# Nanobody design against a bacterial DUF86 domain-containing protein

Target sequence: MSISERYRQILERIDQESDHLYEILPESTNKALRLVDIATEELQDLVDSVGEIPQFQLEAKLSPVLLDAHGYLDRARVMLEKDGHQRAVDIIWELEQGIYRLLNDL

Starting nanobody, numbered sequentially along the chain: QVQLQESGGGSVQAGGSLTLSCAASGYGIGRKTIGWFRQAPGKENEGVAAINLDDGSTTYADSVKGRFTISRDNAKDTVYLRMNSLKPEDTAIYYCASSRRYTLSSSTYLYWGQGTQVTVSS

Folding the sequences together gives this model.
Amino acid sequence: MSISERYRQILERIDQESDHLYEILPESTNKALRLVDIATEELQDLVDSVGEIPQFQLEAKLSPVLLDAHGYLDRARVMLEKDGHQRAVDIIWELEQGIYRLLNDL
Amino acid sequence: QVQLQESGGGSVQAGGSLTLSCAASGYGIGRKTIGWFRQAPGKENEGVAAINLDDGSTTYADSVKGRFTISRDNAKDTVYLRMNSLKPEDTAIYYCASSRRYTLSSSTYLYWGQGTQVTVSS
Repeated sequence: MSISERYRQILERIDQESDHLYEILPESTNKALRLVDIATEELQDLVDSVGEIPQFQLEAKLSPVLLDAHGYLDRARVMLEKDGHQRAVDIIWELEQGIYRLLNDL
Repeated sequence: QVQLQESGGGSVQAGGSLTLSCAASGYGIGRKTIGWFRQAPGKENEGVAAINLDDGSTTYADSVKGRFTISRDNAKDTVYLRMNSLKPEDTAIYYCASSRRYTLSSSTYLYWGQGTQVTVSS
């Protein structure tokens, strides 16, 4: 599977899980879920052009975006953990691992 | 990234009308929700109206139903807030904003315009 296909799969997964989190969590968690939406938007800005990035530029172009998205997700996870939302914590942690695996393969 | 620019604010007598415009651009804007929010001095930000640009759905705060109308142009790059029967309590800075969620809750809106002043005198 190409790097660009893996990138798009990560975005699809985060988009699907963010919708799910809004369904299962109360409005009191919206500040945390806003961070998940920011991560999604950061990844989405590159999605249409990621398949056109030359191989030698992939790390330089993708790493900053993936690291920023990971940071937003981690902040959201910490906030939700403090409030005891363990199901959401587990979901976000898996999303962070998916980003980390792609980062390691660049 | 999304860019939003409000225009059309101004002063009007009670009972009058104004139309605000929000020029919206950016990746995926046609699939997003555009909302209008307002903030009066000393008050919290209040959701006024929102339109889901993907399917055209609209929602309104109870305080403006029947008086305000949110709409969009065919290109989905300009959103309008037509305000009729204006009251002094409608005086506020009006902001347009974008969200991936169809809601009047400001906490989900990621990108915001600079605001345009609406003043309604009695």

All structures and binding outcomes here come from computer prediction rather than experiment.

## 1. Positions 100 and 107

The first candidate has asparagine in place of Arg100 and tryptophan in place of Ser107, both in the nanobody's CDR3. Neither old residue has known partners, because the starting design cannot be placed reliably on the target. Computed binding goes down. The placement stays uncertain, so no contacts explain the drop, and the starting sequence remains the working design.

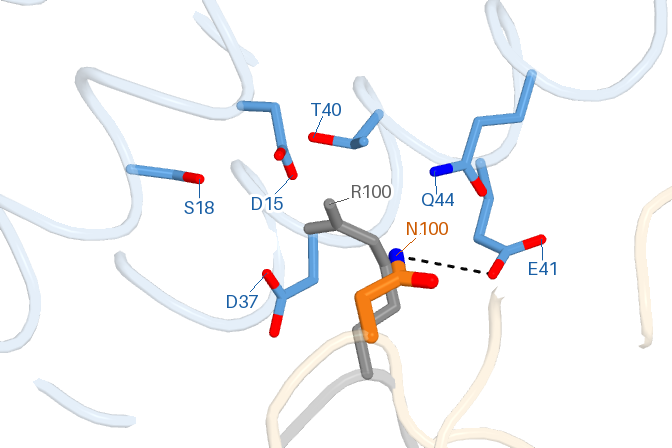
Asparagine in place of Arg100 near target Asp15, Asp37 and Glu41, with old side chains gray, new ones orange and target residues blue. These views use one predicted model apiece and draw its polar contacts as dashes; only those that persist from model to model count as bonds in the text.

## 2. Position 32

In CDR1, tyrosine goes in place of Lys32, whose contacts are likewise unknown. This candidate is a better predicted binder and becomes the working design. The nanobody now has a defined position, with Tyr32 hydrogen bonding to target Glu41 and resting against it. A rigid ring tipped with a hydroxyl may hold this glutamate better than a flexible lysine can.

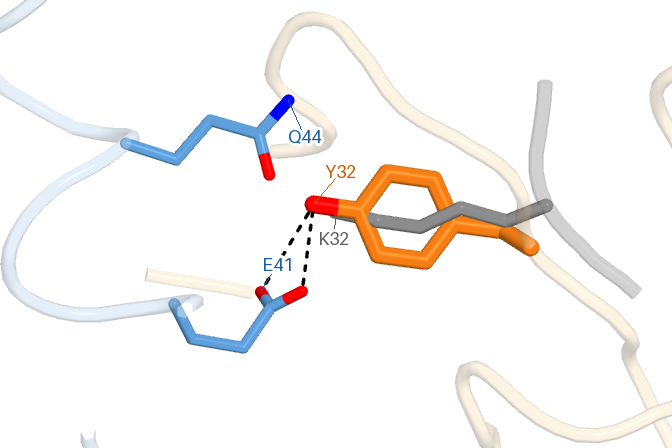
Tyrosine in place of Lys32, with target Glu41 and Gln44.

## 3. Positions 32 and 107

Two edits come together: arginine in place of Tyr32, the partner of target Glu41, and proline in place of Ser107, which hydrogen bonds to target Asn30. The pair is predicted to destabilize the complex and is dropped. The binding mode becomes uncertain again, and either edit could be responsible.

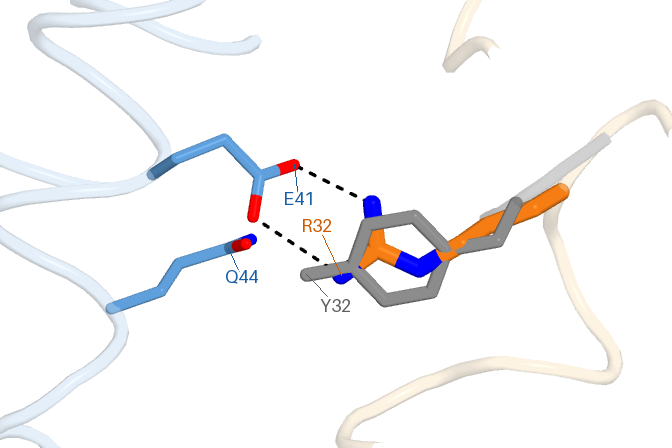
Arginine in place of Tyr32, with target Glu41 and Gln44.

## 4. Position 107

Proline in place of Ser107 is now the only edit, at the residue that bonds to target Asn30. The candidate underperforms in silico and is set aside. Proline alone is enough to unsettle the placement, probably because it has no hydroxyl or backbone NH to offer and constrains the loop.

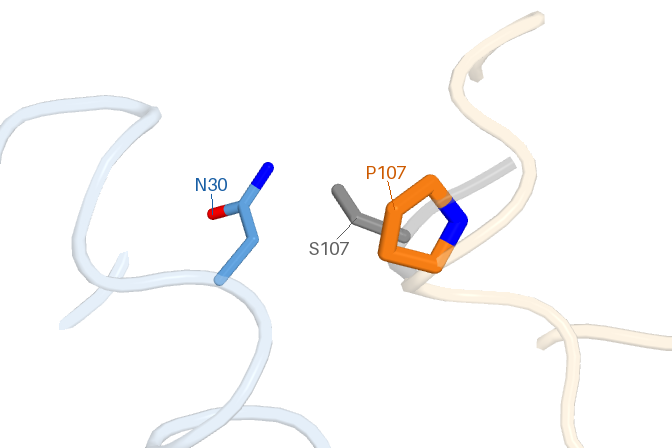
Proline in place of Ser107, with target Asn30.

## 5. Positions 32 and 101

This candidate has aspartate in place of Tyr32, beside target Glu41, and phenylalanine in place of Arg101. That CDR3 arginine forms salt bridges with target Asp19 and Asp37, hydrogen bonds to Ser18 and lies against Tyr22. Computed binding goes down sharply, and neither edit is kept. No dependable arrangement emerges. Both edits plausibly hurt, one setting an acid beside an acid and the other removing a positive charge between two aspartates.

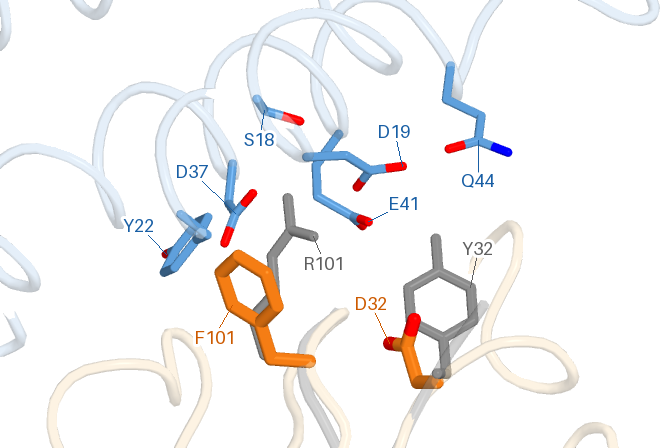
Phenylalanine in place of Arg101 and aspartate in place of Tyr32, overlaid on the earlier design's pose, with target Asp19, Tyr22, Asp37 and Glu41.

## 6. Position 31

CDR1 receives asparagine in place of Arg31, which makes salt bridges with target Asp15 and Asp19. The result is inferior by the score, so arginine stays. The nanobody's position is again unclear. A short, neutral amide presumably cannot replace the attraction to these acids at this stage.

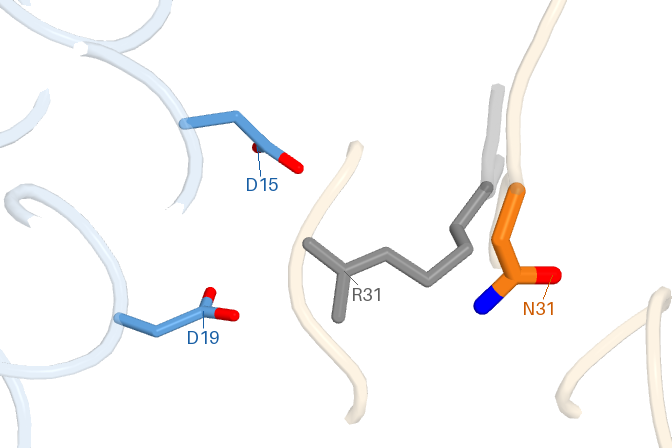
Asparagine in place of Arg31, with target Asp15 and Asp19.

## 7. Position 107

The edit is aspartate in place of Ser107, the hydrogen bond partner of target Asn30. It is predicted to stabilize the complex and joins the working design. Asp107 only grazes target Asn30, Lys31 and Arg34, though the two basic residues may favor a negative charge nearby. Elsewhere, the nanobody's Gln1 and Tyr32 gain hydrogen bonds to target Asp45 and Gln44 respectively, while its Ile29 leaves Asp48. The benefit may therefore be partly indirect.

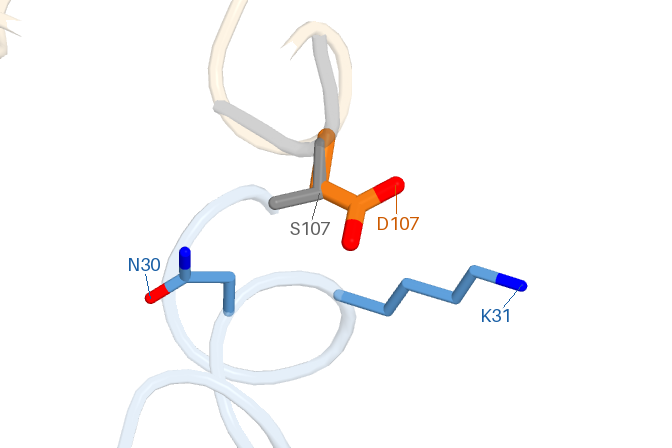
Aspartate in place of Ser107, with target Asn30 and Lys31.

## 8. Positions 28 and 100

Here leucine goes in place of Gly28, a CDR1 residue that brushes target Gln44, and lysine in place of Arg100. The arginine forms salt bridges with target Asp15 and Glu41 and leans on Asp37, Thr40 and Glu41. The candidate is a poorer predicted binder and goes no further.

Lys100 keeps the Asp15 bridge and hydrogen bonds to Thr40, but loses the Glu41 bridge. Leu28 finds no lasting partner, and the nanobody's Ile29 and Tyr32 lose their bonds to Gln44. Lysine may span two acids less well than arginine, or replacing glycine may distort CDR1.

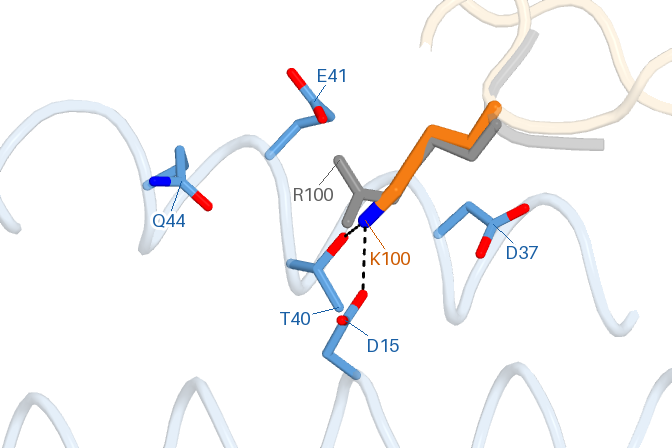
Lysine in place of Arg100, with target Asp15, Asp37, Thr40, Glu41 and Gln44.

## 9. Positions 101 and 105

CDR3 takes glutamine in place of Arg101 and lysine in place of Ser105. Arg101 engages target Ser18, Asp19, Tyr22 and Asp37, whereas Ser105 just skims Asn30. The candidate underperforms badly in silico and is discarded. It has no reliable placement. Losing the arginine's salt bridges is the likelier cause, although the lysine may contribute.

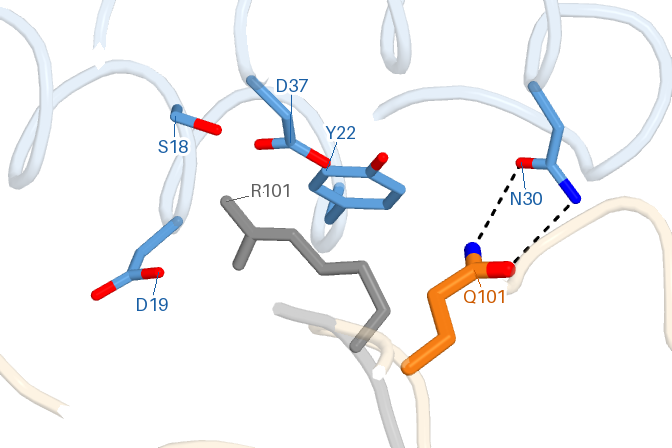
Glutamine in place of Arg101, with target Ser18, Asp19, Tyr22 and Asp37.

## 10. Positions 103 and 108

Also in CDR3, arginine goes in place of Thr103, which has no consistent partner, and isoleucine in place of Thr108, which sits against target Tyr22 and Asn30. Computed binding goes up, and both edits enter the working design.

Arg103 hydrogen bonds to Asn30 and to the backbone of target Tyr22, Leu25 and Pro26, while lying along Tyr22 and Glu27. Its length and several hydrogen bond donors seem suited to the exposed carbonyls where a helix gives way to a loop. Ile108 keeps threonine's neighbors with a more hydrophobic side chain. The nanobody's Arg101 also gains bonds to Asp15, while Tyr32 and Arg100 give up some contact. The share of each edit is unknown.

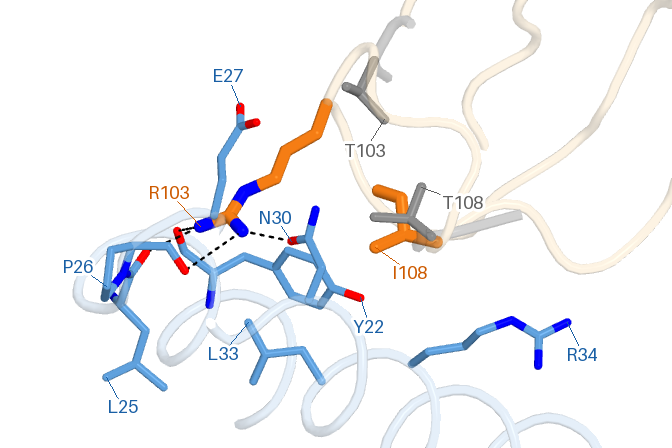
Arginine in place of Thr103 and isoleucine in place of Thr108, with target Tyr22, Leu25, Pro26, Glu27 and Asn30.

## 11. Position 103

This candidate has glycine in place of Arg103, the residue that reaches target Tyr22, Asn30 and the loop between them. It is far inferior by the score, and the arginine is retained. The complex loses its defined arrangement. That suggests the side chain is an anchor, though glycine may also loosen CDR3.

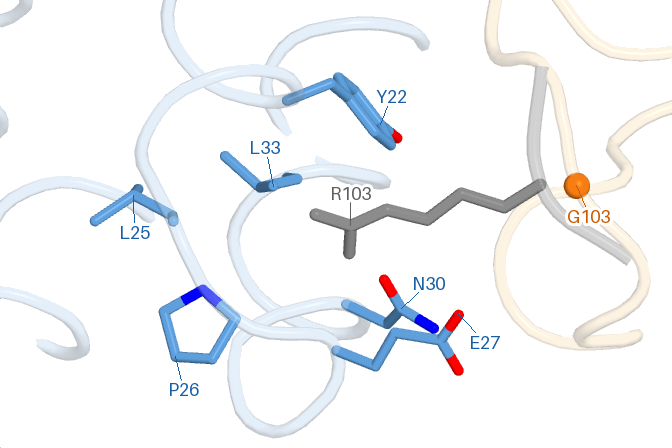
Glycine in place of Arg103, overlaid on the earlier design's pose, with target Tyr22, Leu25, Pro26, Glu27 and Asn30.

## 12. Positions 32 and 105

The edits are arginine in place of Tyr32 and asparagine in place of Ser105, residues that hydrogen bond to target Glu41 and Glu27 respectively. Together they are predicted to destabilize the complex, and the working design is unchanged.

Arg32 forms a salt bridge with Glu41, and Asn105 keeps the Glu27 bond. However, the nanobody's Ile29 loses target Leu11 and Gln44, and its Arg31 loses Asp19. The new charge pair may come at the cost of a poorer CDR1 fit, though neither edit is isolated.

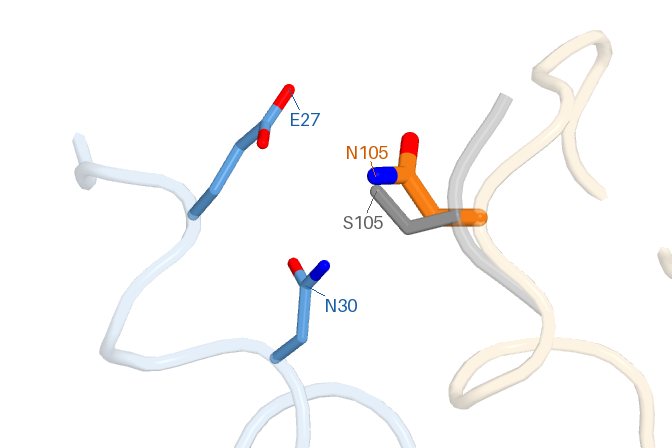
Asparagine in place of Ser105, with target Glu27 and Asn30.

## 13. Position 107

Next is tyrosine in place of Asp107, which by now lies against target Asn30, hydrogen bonds to it and bonds through its backbone to Arg34. The candidate is a much poorer predicted binder, so aspartate stays. No trustworthy placement remains. The ring may be too bulky here, and it also removes a negative charge near basic target residues.

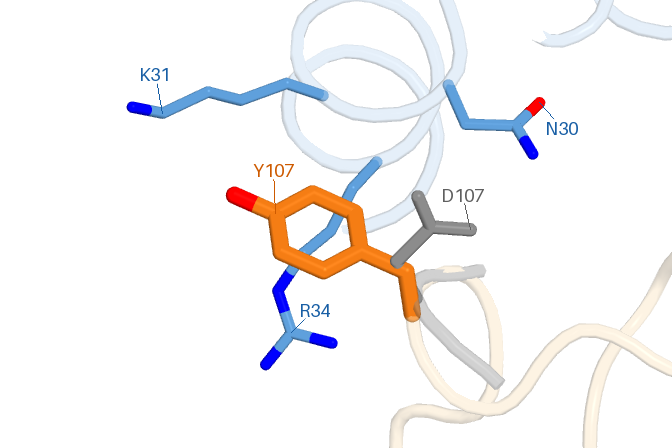
Tyrosine in place of Asp107, with target Asn30, Lys31 and Arg34.

## 14. Positions 29 and 106

CDR1 gets leucine in place of Ile29, which touches target Leu11 and makes a backbone hydrogen bond to Gln44. CDR3 gets alanine in place of Ser106, which has no regular partner. The candidate outperforms the working design in silico and replaces it.

Neither new residue stays in touch with the target. The nanobody's Gln1 and Tyr32 gain contacts with Glu41, while its Arg31, Asp107 and Leu110 each lose one elsewhere. These shifts do not clearly explain the improvement, which may come from loop shape.

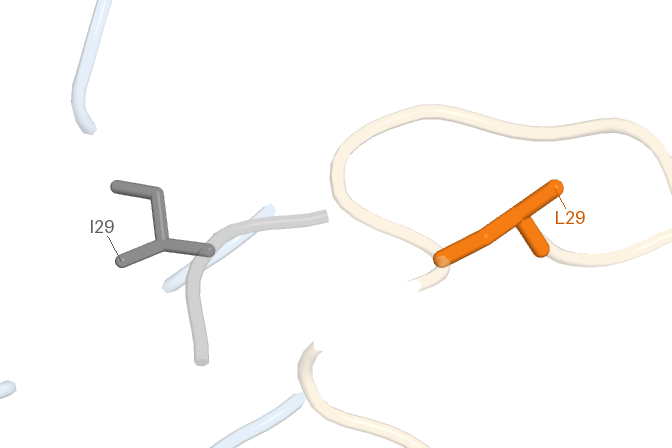
Leucine in place of Ile29, with the old binder overlaid on the new pose and no target residue close enough to draw.

## 15. Position 52

In CDR2, phenylalanine goes in place of Asn52, a residue with no persistent target contact. Computed binding goes down, and the edit is left out. Phe52 does not engage the target either, but the nanobody's Gln1, Arg101 and Arg103 each lose a bond to the target backbone. The larger side chain may nudge the neighboring loops.

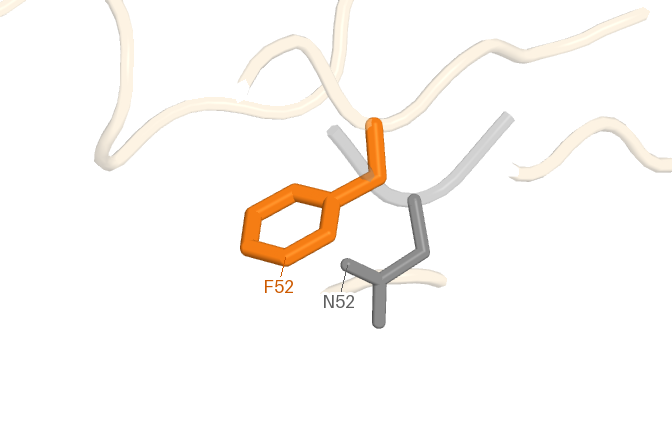
Phenylalanine in place of Asn52, with no target residue close enough to draw.

## 16. Positions 31 and 103

This candidate has leucine in place of Arg31, now only in light contact with target Gln44, and tyrosine in place of Arg103, which bonds to target Asn30 and the backbone of Tyr22, Leu25 and Pro26. It is predicted to destabilize the complex greatly and is not adopted.

Tyr103 merely brushes Tyr22, and Leu31 holds on to nothing. The nanobody's Arg101 also loses Asp15, and its Gln1 loses a bond to Glu41. Given the glycine result, the missing Arg103 network is probably the main cause.

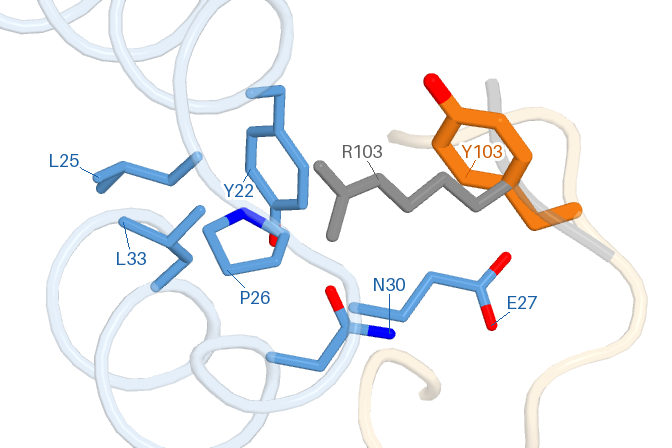
Tyrosine in place of Arg103, with target Tyr22, Leu25, Pro26, Glu27 and Asn30.

## The final design and what the target wants

The best design is candidate 14, carrying Leu29, Tyr32, Arg103, Ala106, Asp107 and Ile108. It is a far better predicted binder than the start, with a confidently modelled interface.

Final sequence: QVQLQESGGGSVQAGGSLTLSCAASGYGLGRYTIGWFRQAPGKENEGVAAINLDDGSTTYADSVKGRFTISRDNAKDTVYLRMNSLKPEDTAIYYCASSRRYRLSADIYLYWGQGTQVTVSS

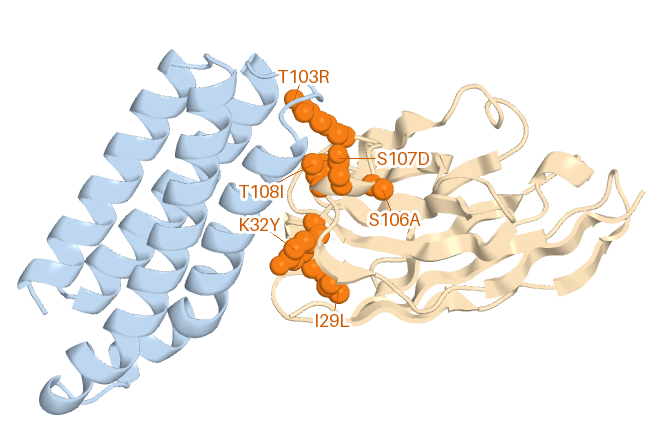
The final complex, with the target pale blue, the nanobody pale orange and side chains that differ from the start as orange spheres.

The predictions favor three CDR3 arginines against this acidic, largely helical surface. Arg100 pairs with target Asp15 and Glu41, and Arg101 with Asp15, Asp19 and Asp37. Arg103 supplies hydrogen bonds to Asn30 and the backbone of Tyr22, Leu25 and Pro26. Every candidate that replaces one of them does worse, although only Arg103 is tested alone.

Around target Glu41, the favored partners are uncharged: the nanobody's Tyr32, Tyr111 and framework Gln1 all hydrogen bond there, and its Tyr27 does the same at Asp48. Near target Asn30, the models prefer a small acidic residue at 107, with Ser105 bonding to Glu27. Hydrophobic Ile108 covers target Tyr22 and Asn30, and Leu110 rests on Arg34, Asp37 and Glu41.

The predictions argue against proline or a bulky ring at 107, phenylalanine at 52 and the loss of Arg31. Candidates with a charged residue at 32 also fare worse than those with tyrosine, so an opposite charge beside a target acid is no guarantee of better computed binding.